# A nanobody at the helix and strand face of FeoA

The starting design was a 124-residue nanobody, sitting where helices meet strands on bacterial ferrous iron transport protein A (FeoA). All structures and binding effects here were inferred by computation, not observed.

Target sequence: MRNLTHGKLNTEYIIKAVETNDKELKEFLFTLGCYEGETVTIISILAENYVIAVKDARYSIDKDLAEVISI

Starting nanobody: QVQLVESGGGSVQAGGSLRLSCAASGSVSSLKTLAWFRQAPGKGREGVAVIGRSPYFADAVKGRFTISQDNAKNTLYLQMNSLKPEDTAMYYCAAARARFDEDQAFNDELYKYWGQGTQVTVSS

A model of the two together, with the target as the first chain:
């Protein structure tokens, strides 16, 4: 099972699931557009911060958040 | 859990200055973006200033307000100079677990954590 931290830069992935028991984190990621079936692209990585593009917006999330996004 | 508590609000005459503080506590290391919003009576909540990679301001306050933080004290500041009656509002501190581009910086739906607000009243 692979998560977003295993992804290549500038490659579009379809999110398979958000793998966490933390309801608040899952709801936050849903607000960004990070949910099953939506596409996500890693634009850059700096010091384990992932700049992602999803739903026409860019966000910088840390490794802990990126690890829960299954691809 | 994160708690945000604002202070420093009050009444001033137009042209005056105030400095707002927002003390953050709890799991503060997870917070990536801190911001000030405000809401005047009968109006929607609007963004004022955001501190992420660099500070960003609403046009209505640009050049008059500055934003800063003291990481050692987990405290966010809003320095408000040259205050106008139009600045009268409840001011809220807000925080999020991600960093945002400028076009999303004032989207209040992206901020998970909110203080209870501090009132600023500017009389003419």

Numbering runs sequentially along each chain, without an antibody scheme. CDR3 made most of the interface. Its Arg97 and Ala98 rested against the target's Phe28, while Phe100, Gln104 and Leu110 met the target's Tyr59. Binder Arg99 hydrogen-bonded to the target's Asn49 and paired backbones with its Ser60. From CDR1, Lys32 formed a salt bridge with the target's Asp62.

Each mutant was built on and compared with the incumbent, the best design so far.

## CDR3 around the target's Phe28

With Leu34Met/Gln104Lys/Ala105Val/Lys112Gln, the predicted hold on the target tightened, making this the incumbent. Binder Lys112 had grazed the target's Glu27; neutral Gln112 lay against Phe28, perhaps suiting that nonpolar ring better. Binder position 104 lost its hydrogen bond to the target's Tyr59, and Lys32 traded its salt bridge for a hydrogen bond to the target's Asn49. Positions 34 and 105 stayed out of contact. No single mutation could be credited.

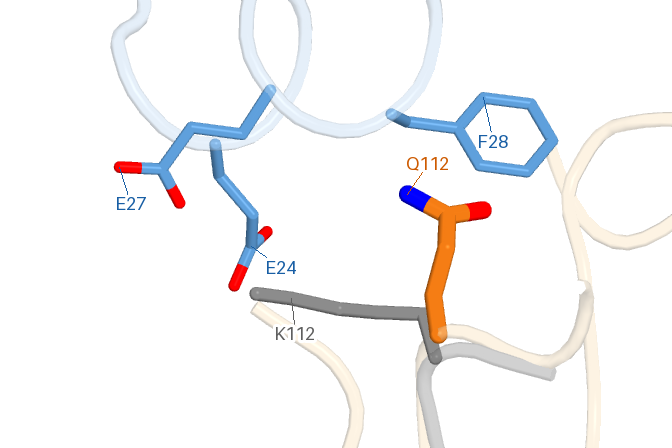
Lys112Gln near the target's Glu24, Glu27 and Phe28, with the old side chain gray, the new one orange and target residues blue. The close-ups each come from a single predicted structure, whose polar contacts are dashed; the discussion ignores those that don't recur across predictions.

Arg97Asn/Ala98Val/Leu110Asp/Tyr113Arg sharply reduced modelled engagement. The mutant could not be placed reliably, so its contacts were unknown. In the incumbent, binder Arg97 touched the target's Leu65, Ala98 its Phe28 and Tyr113 its Glu24. Putting a charge at 110, beside the target's Phe28 and Leu32, may have been costly.

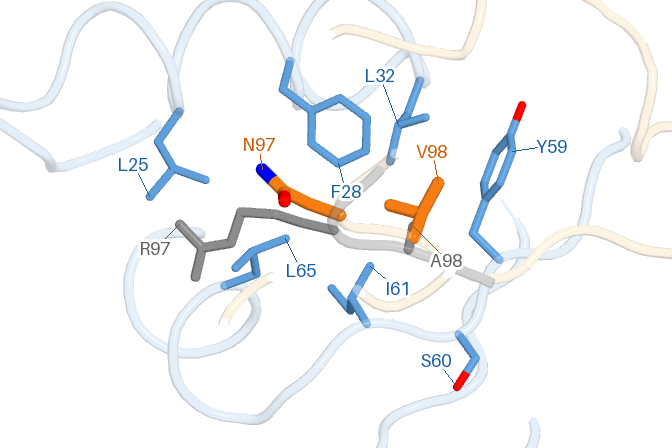
Arg97Asn/Ala98Val laid onto the incumbent's pose, near the target's Leu25, Phe28 and Leu65.

Arg97Asn/Leu110Ile was flagged for a possible large loss of predicted affinity, with no dependable pose. Isoleucine kept position 110 hydrophobic, so suspicion fell on shortening the binder's Arg97, whose long stem had reached the target's Leu65. Isoleucine's different branching could also have mattered.

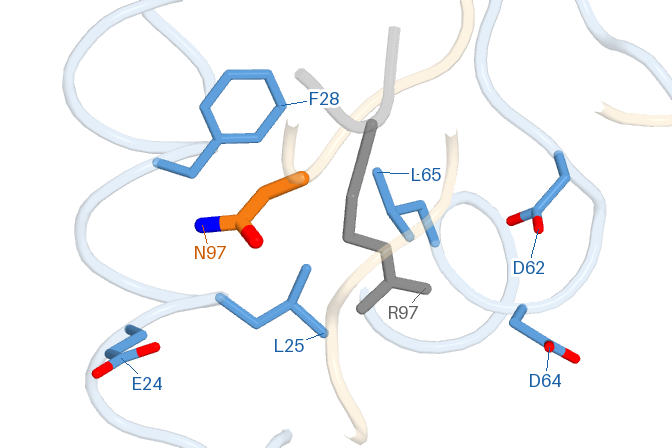
Arg97Asn near the target's Phe28, Asp62 and Leu65.

## The strand edge and its neighbors

Ser30Lys/Arg53Ser/Arg99Glu/Lys104His left the predicted hold about the same, and the incumbent stayed. Binder Lys30 gained a salt bridge to the target's Asp64 and His104 leaned on its Ala57, with no net benefit; position 53 remained out of contact. Despite its reversed charge, Glu99 kept the bond to the target's Ser60, as a backbone interaction can.

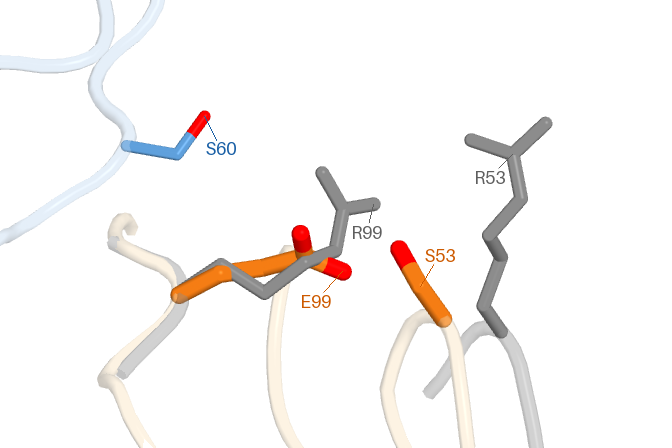
Arg99Glu/Arg53Ser, shown with the target's Ser60.

Modelled engagement fell steeply with Phe100Asp/Gln112Val, and the pose became uncertain. Binder Phe100 had lain against the target's Tyr59, and Gln112 against its Phe28. A small, charged aspartate was probably a poor partner for an aromatic ring, though valine's shorter reach might have contributed.

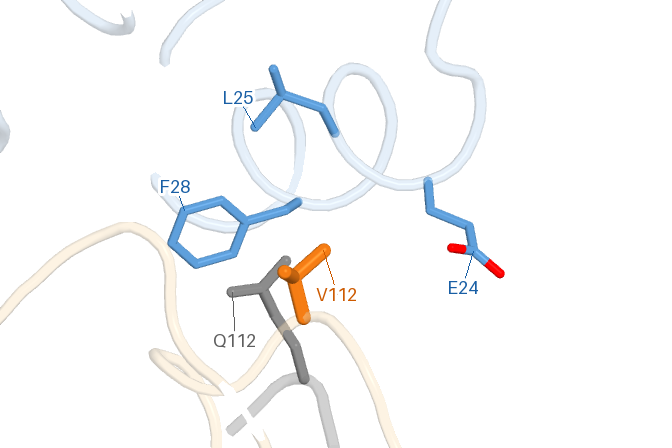
Gln112Val near the target's Glu24, Leu25 and Phe28.

Arg97Met/Ala98Tyr/Arg99His/Phe100Trp signalled a major drop in expected affinity, with no credible placement. It rewrote the binder stretch running past the target's Leu65, Phe28, Ser60 and Tyr59. Larger rings at 98 and 100 may have crowded that surface.

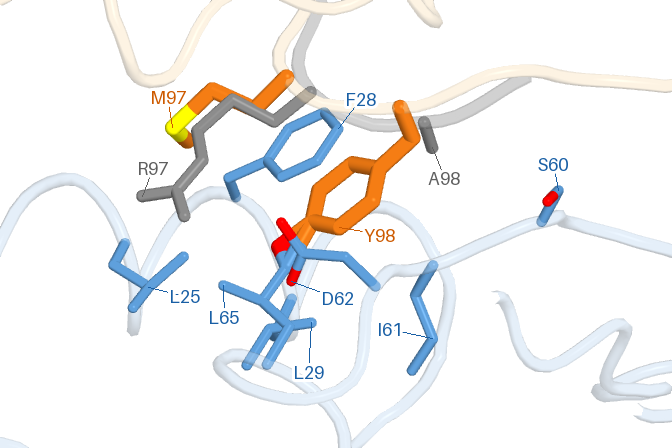
Ala98Tyr/Arg97Met near the target's Phe28, Ile61 and Leu65.

Ser30Lys/Phe100Leu/Asn107Glu/Asp108Pro firmed up the computed hold and became the incumbent. Binder Leu100 kept the contact with the target's Tyr59, suggesting that hydrophobicity sufficed without a ring. Unmutated Asp101 now met the target's Ala57 and hydrogen-bonded to its Arg58 backbone, extending the strand pairing. Binder Lys30 only brushed the target's Asp64, and Lys32 lost its bond to Asn49. Positions 107 and 108 made no lasting contact, though proline may have stiffened the loop.

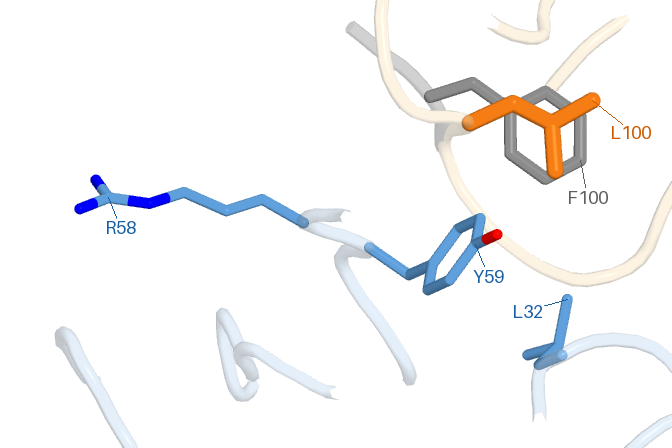
Phe100Leu beside the target's Leu32, Arg58 and Tyr59.

Predicted engagement was much poorer with Lys32Asp/Asp101Met/Gln112Ala/Tyr113Asn, which found no convincing pose. The binder lost Asp101's hydrogen-bonding side chain beside the target's Arg58, and Gln112's reach toward its Phe28. Position 32 also turned acidic near the target's Asp62, possibly causing repulsion.

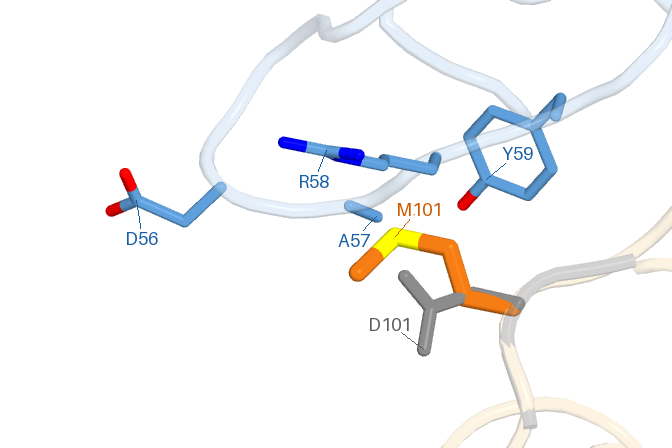
Asp101Met laid onto the incumbent's pose, by the target's Ala57, Arg58 and Tyr59.

Arg99Ser/Gln112Trp raised a flag for heavily reduced predicted affinity, its placement unresolved. Binder Arg99 had rested against the target's Ser60 besides bonding to its backbone. Serine may have been too short to keep that packing, or tryptophan too bulky beside the target's Phe28.

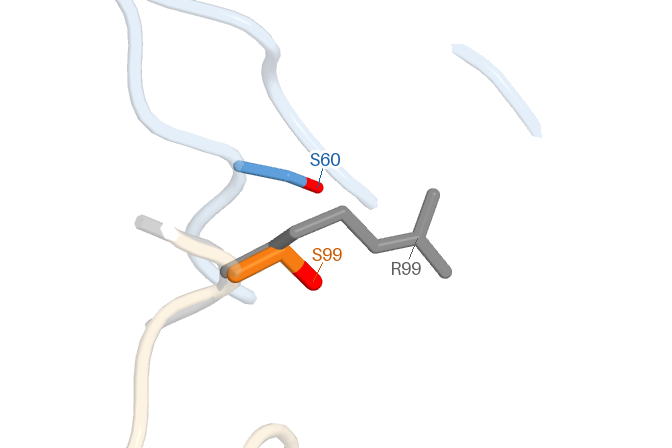
Arg99Ser next to the target's Ser60.

With Asp101Asn/Gln112Tyr, the modelled grip loosened greatly and the pose was unreliable. Asparagine kept the shape of binder Asp101 but removed its charge near the target's Arg58. Tyrosine might have stacked on the target's Phe28, yet nothing showed that it did. Either change could have been responsible.

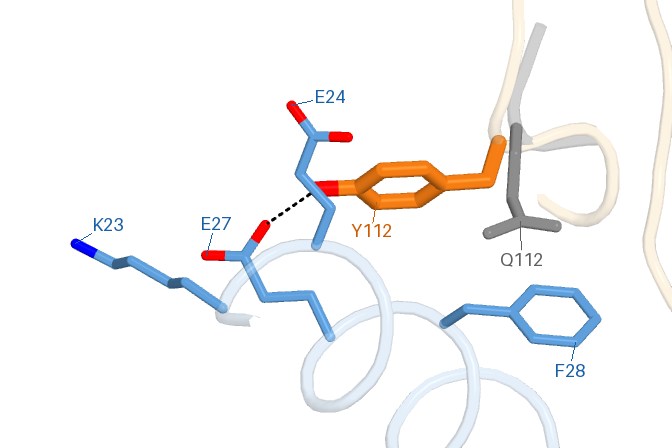
Gln112Tyr near the target's Glu24, Glu27 and Phe28.

## The helical rim and the CDR3 core

Thr33Ser/Tyr113Phe improved predicted engagement and took over as incumbent. Binder position 33 stayed out of contact, and removing the hydroxyl at 113 ended a faint touch with the target's Glu24. The contacts did not explain the gain.

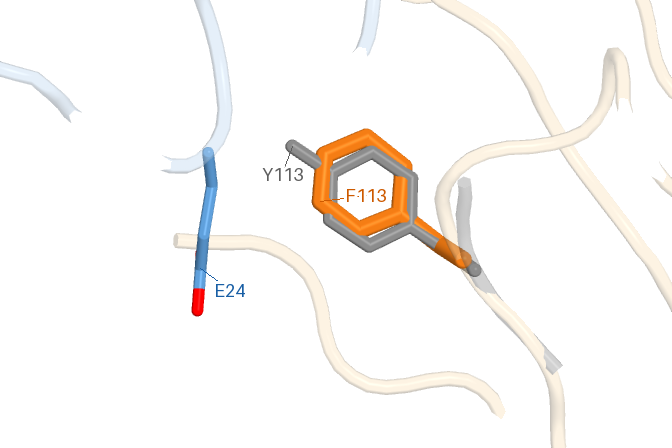
Tyr113Phe, shown with the target's Glu24.

Arg97Glu/Leu100Val pointed to far weaker predicted binding, without a trustworthy pose. In the incumbent, binder Arg97 now formed a salt bridge with the target's Asp62 while still touching Leu65. Glutamate would be expected to repel that aspartate, and valine at 100 offered less reach toward the target's Tyr59.

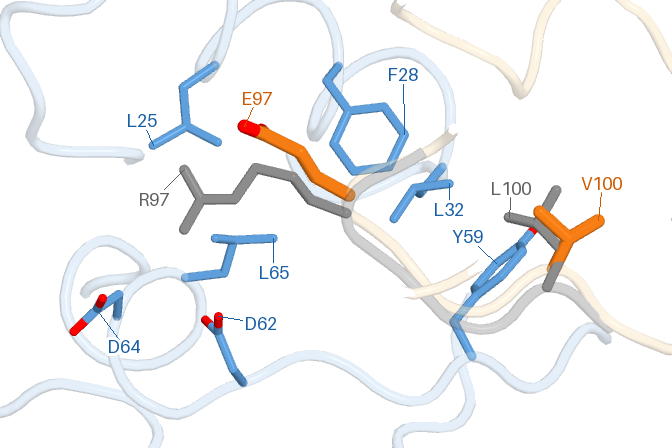
Arg97Glu/Leu100Val laid onto the incumbent's pose, near the target's Tyr59, Asp62 and Leu65.

The computed hold slackened severely with Ala96Asn/Leu110Val, leaving the binder's position in doubt. Binder Ala96 had sat against the target's Phe28, and Leu110 against its Thr31. A larger polar group at 96 and a shorter side chain at 110 may both have spoiled the fit along this helix.

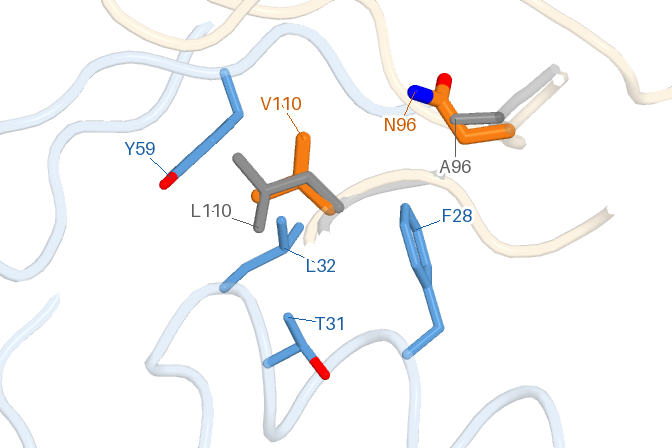
Leu110Val/Ala96Asn by the target's Phe28, Thr31 and Leu32.

Lys32Asp/Arg97Lys/Leu100Asp/Asp101Val cut modelled engagement drastically, and no reliable pose emerged. Binder position 97 stayed positive, but acids now occupied sites facing the target's Asp62 and Tyr59. Valine at 101 also lacked a side-chain partner for the target's Arg58 backbone. With so many suspects, lysine at 97 could not be judged alone.

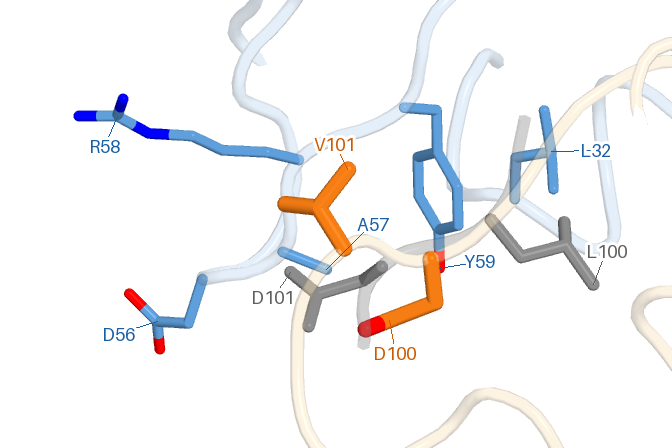
Asp101Val/Leu100Asp laid onto the incumbent's pose, near the target's Ala57, Arg58 and Tyr59.

Lys32Gln/Gln112Leu drew a warning of much lower predicted affinity, with an uncertain pose. Binder Lys32 had only skimmed the target's Asn49 and Asp62, and leucine seemed a reasonable neighbor for its Phe28. The old contacts hardly explained so large a loss.

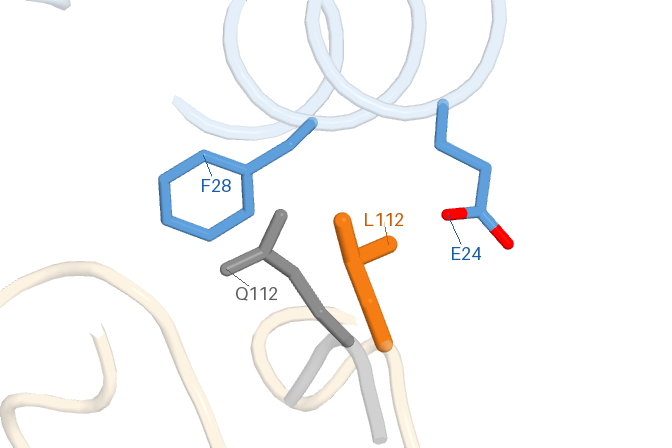
Gln112Leu near the target's Glu24 and Phe28.

With Ala96Leu/Ala98Tyr/Arg99Leu/Glu109Thr, the expected hold weakened dramatically and no placement was convincing. Both binder alanines had nestled against the target's Phe28, so larger side chains may have pushed the loop away, endangering position 99's pairing with the target's Ser60. Binder Glu109 had merely grazed the target's Thr31.

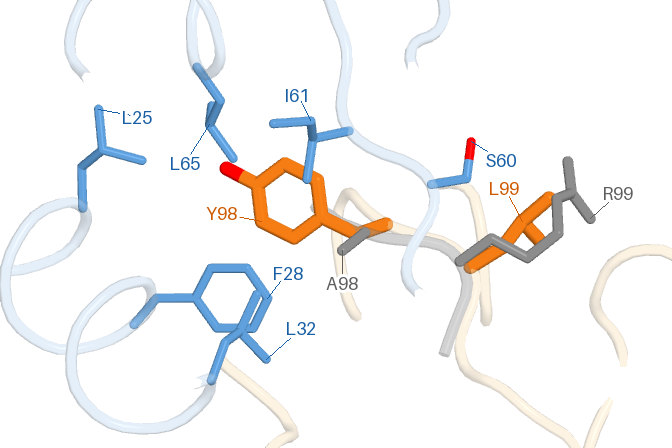
Ala98Tyr/Arg99Leu near the target's Phe28, Ser60 and Ile61.

Computed engagement dropped a long way with Arg97Tyr/Ala98Val/Asp101Gly/Leu110Asn, whose pose remained unsettled. The binder gave up the charge that paired with the target's Asp62, added bulk by its Phe28 and turned polar at its Thr31. Glycine at 101 may also have loosened the backbone paired with the target's Arg58.

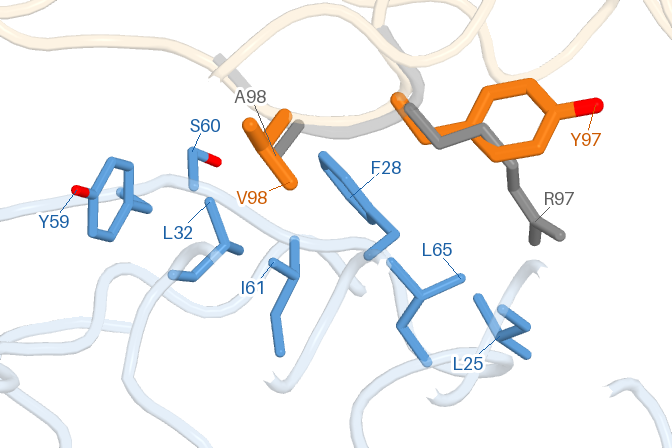
Arg97Tyr/Ala98Val laid onto the incumbent's pose, near the target's Phe28, Ile61 and Leu65.

## Along the target's Arg58 to Ser60

Ser54Asn/Arg99Lys registered a gain in predicted affinity and became the incumbent. Binder Lys99 preserved both the backbone bond and the packing with the target's Ser60, while position 54 in CDR2 stayed clear of the target. The unchanged contacts left the improvement unexplained.

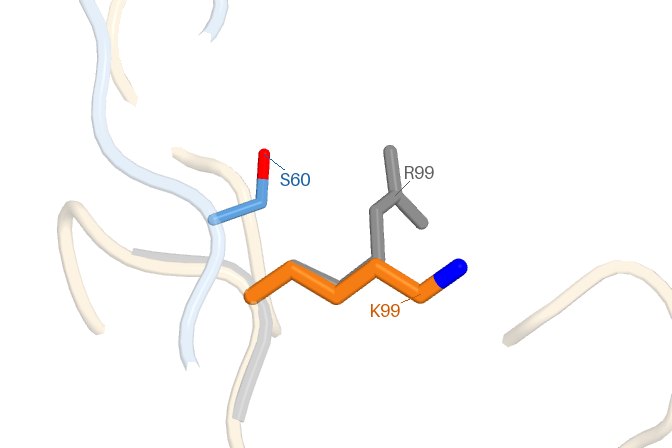
Arg99Lys next to the target's Ser60.

With Lys30His/Asp101Trp, the predicted hold loosened, and the incumbent stayed. Binder position 30 swapped a salt bridge with the target's Asp64 for a hydrogen bond to Asp62. Trp101 spread across the target's Val51, Arg58, Tyr59 and Ser60, but lost Asp101's hydrogen bonds to the Arg58 backbone. Broader packing apparently did not repay the lost polar interactions.

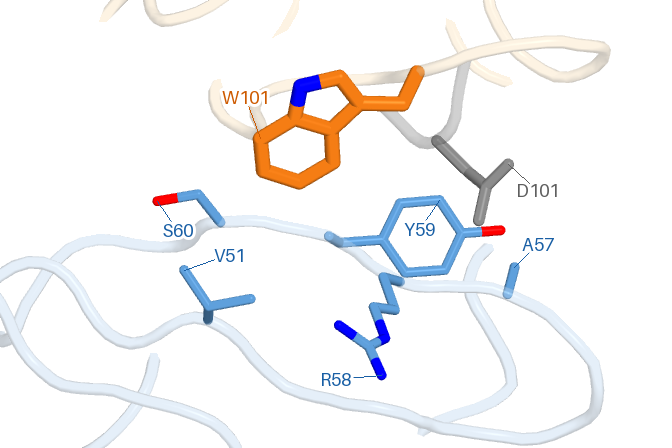
Asp101Trp among the target's Val51, Ala57, Arg58, Tyr59 and Ser60.

## What this target wants

The best design overall was the Ser54Asn/Arg99Lys incumbent, predicted to bind far better than the start and with a confidently modelled interface. It also carried Ser30Lys, Thr33Ser, Leu34Met, Phe100Leu, Gln104Lys, Ala105Val, Asn107Glu, Asp108Pro, Lys112Gln and Tyr113Phe.

Final nanobody: QVQLVESGGGSVQAGGSLRLSCAASGSVSKLKSMAWFRQAPGKGREGVAVIGRNPYFADAVKGRFTISQDNAKNTLYLQMNSLKPEDTAMYYCAAARAKLDEDKVFEPELYQFWGQGTQVTVSS

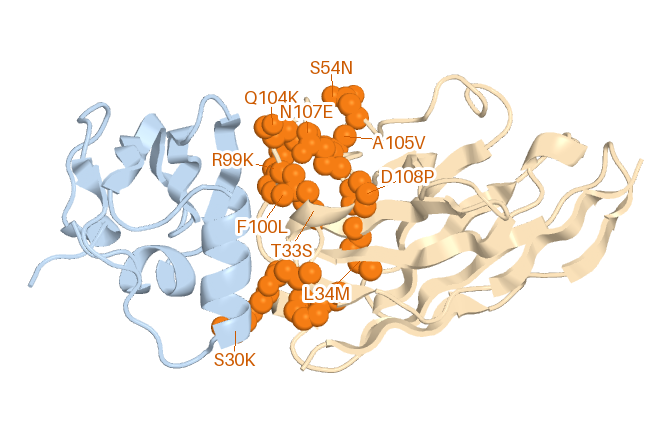
The whole final complex, with the target pale blue, the binder pale orange and side chains that differ from the start as orange spheres.

Mutations always came in groups, so individual preferences remain inferences. The predictions favored a CDR3 that paired with the target's strand, through binder position 99 at Ser60 and Asp101 at Arg58. Lysine or arginine suited 99, and glutamate was tolerated. Between them, a hydrophobic residue such as Leu100 covered the target's Tyr59, while binder Lys104 rested on its Ala57.

On the helical side, the models favored small alanines at binder positions 96 and 98 and glutamine at 112 around the target's Phe28, with Leu110 against its Thr31. Long, positive side chains suited the acidic patch: binder Arg97 met the target's Asp62 and Leu65, and Lys30 its Asp64, with Lys32 bonding to its Asn49 nearby.

The predictions argued against bulk at binder positions 96 and 98, acids at 32, 97, 100 or 110, and replacing Arg97, Asp101, Leu110 or Gln112, even with similar residues.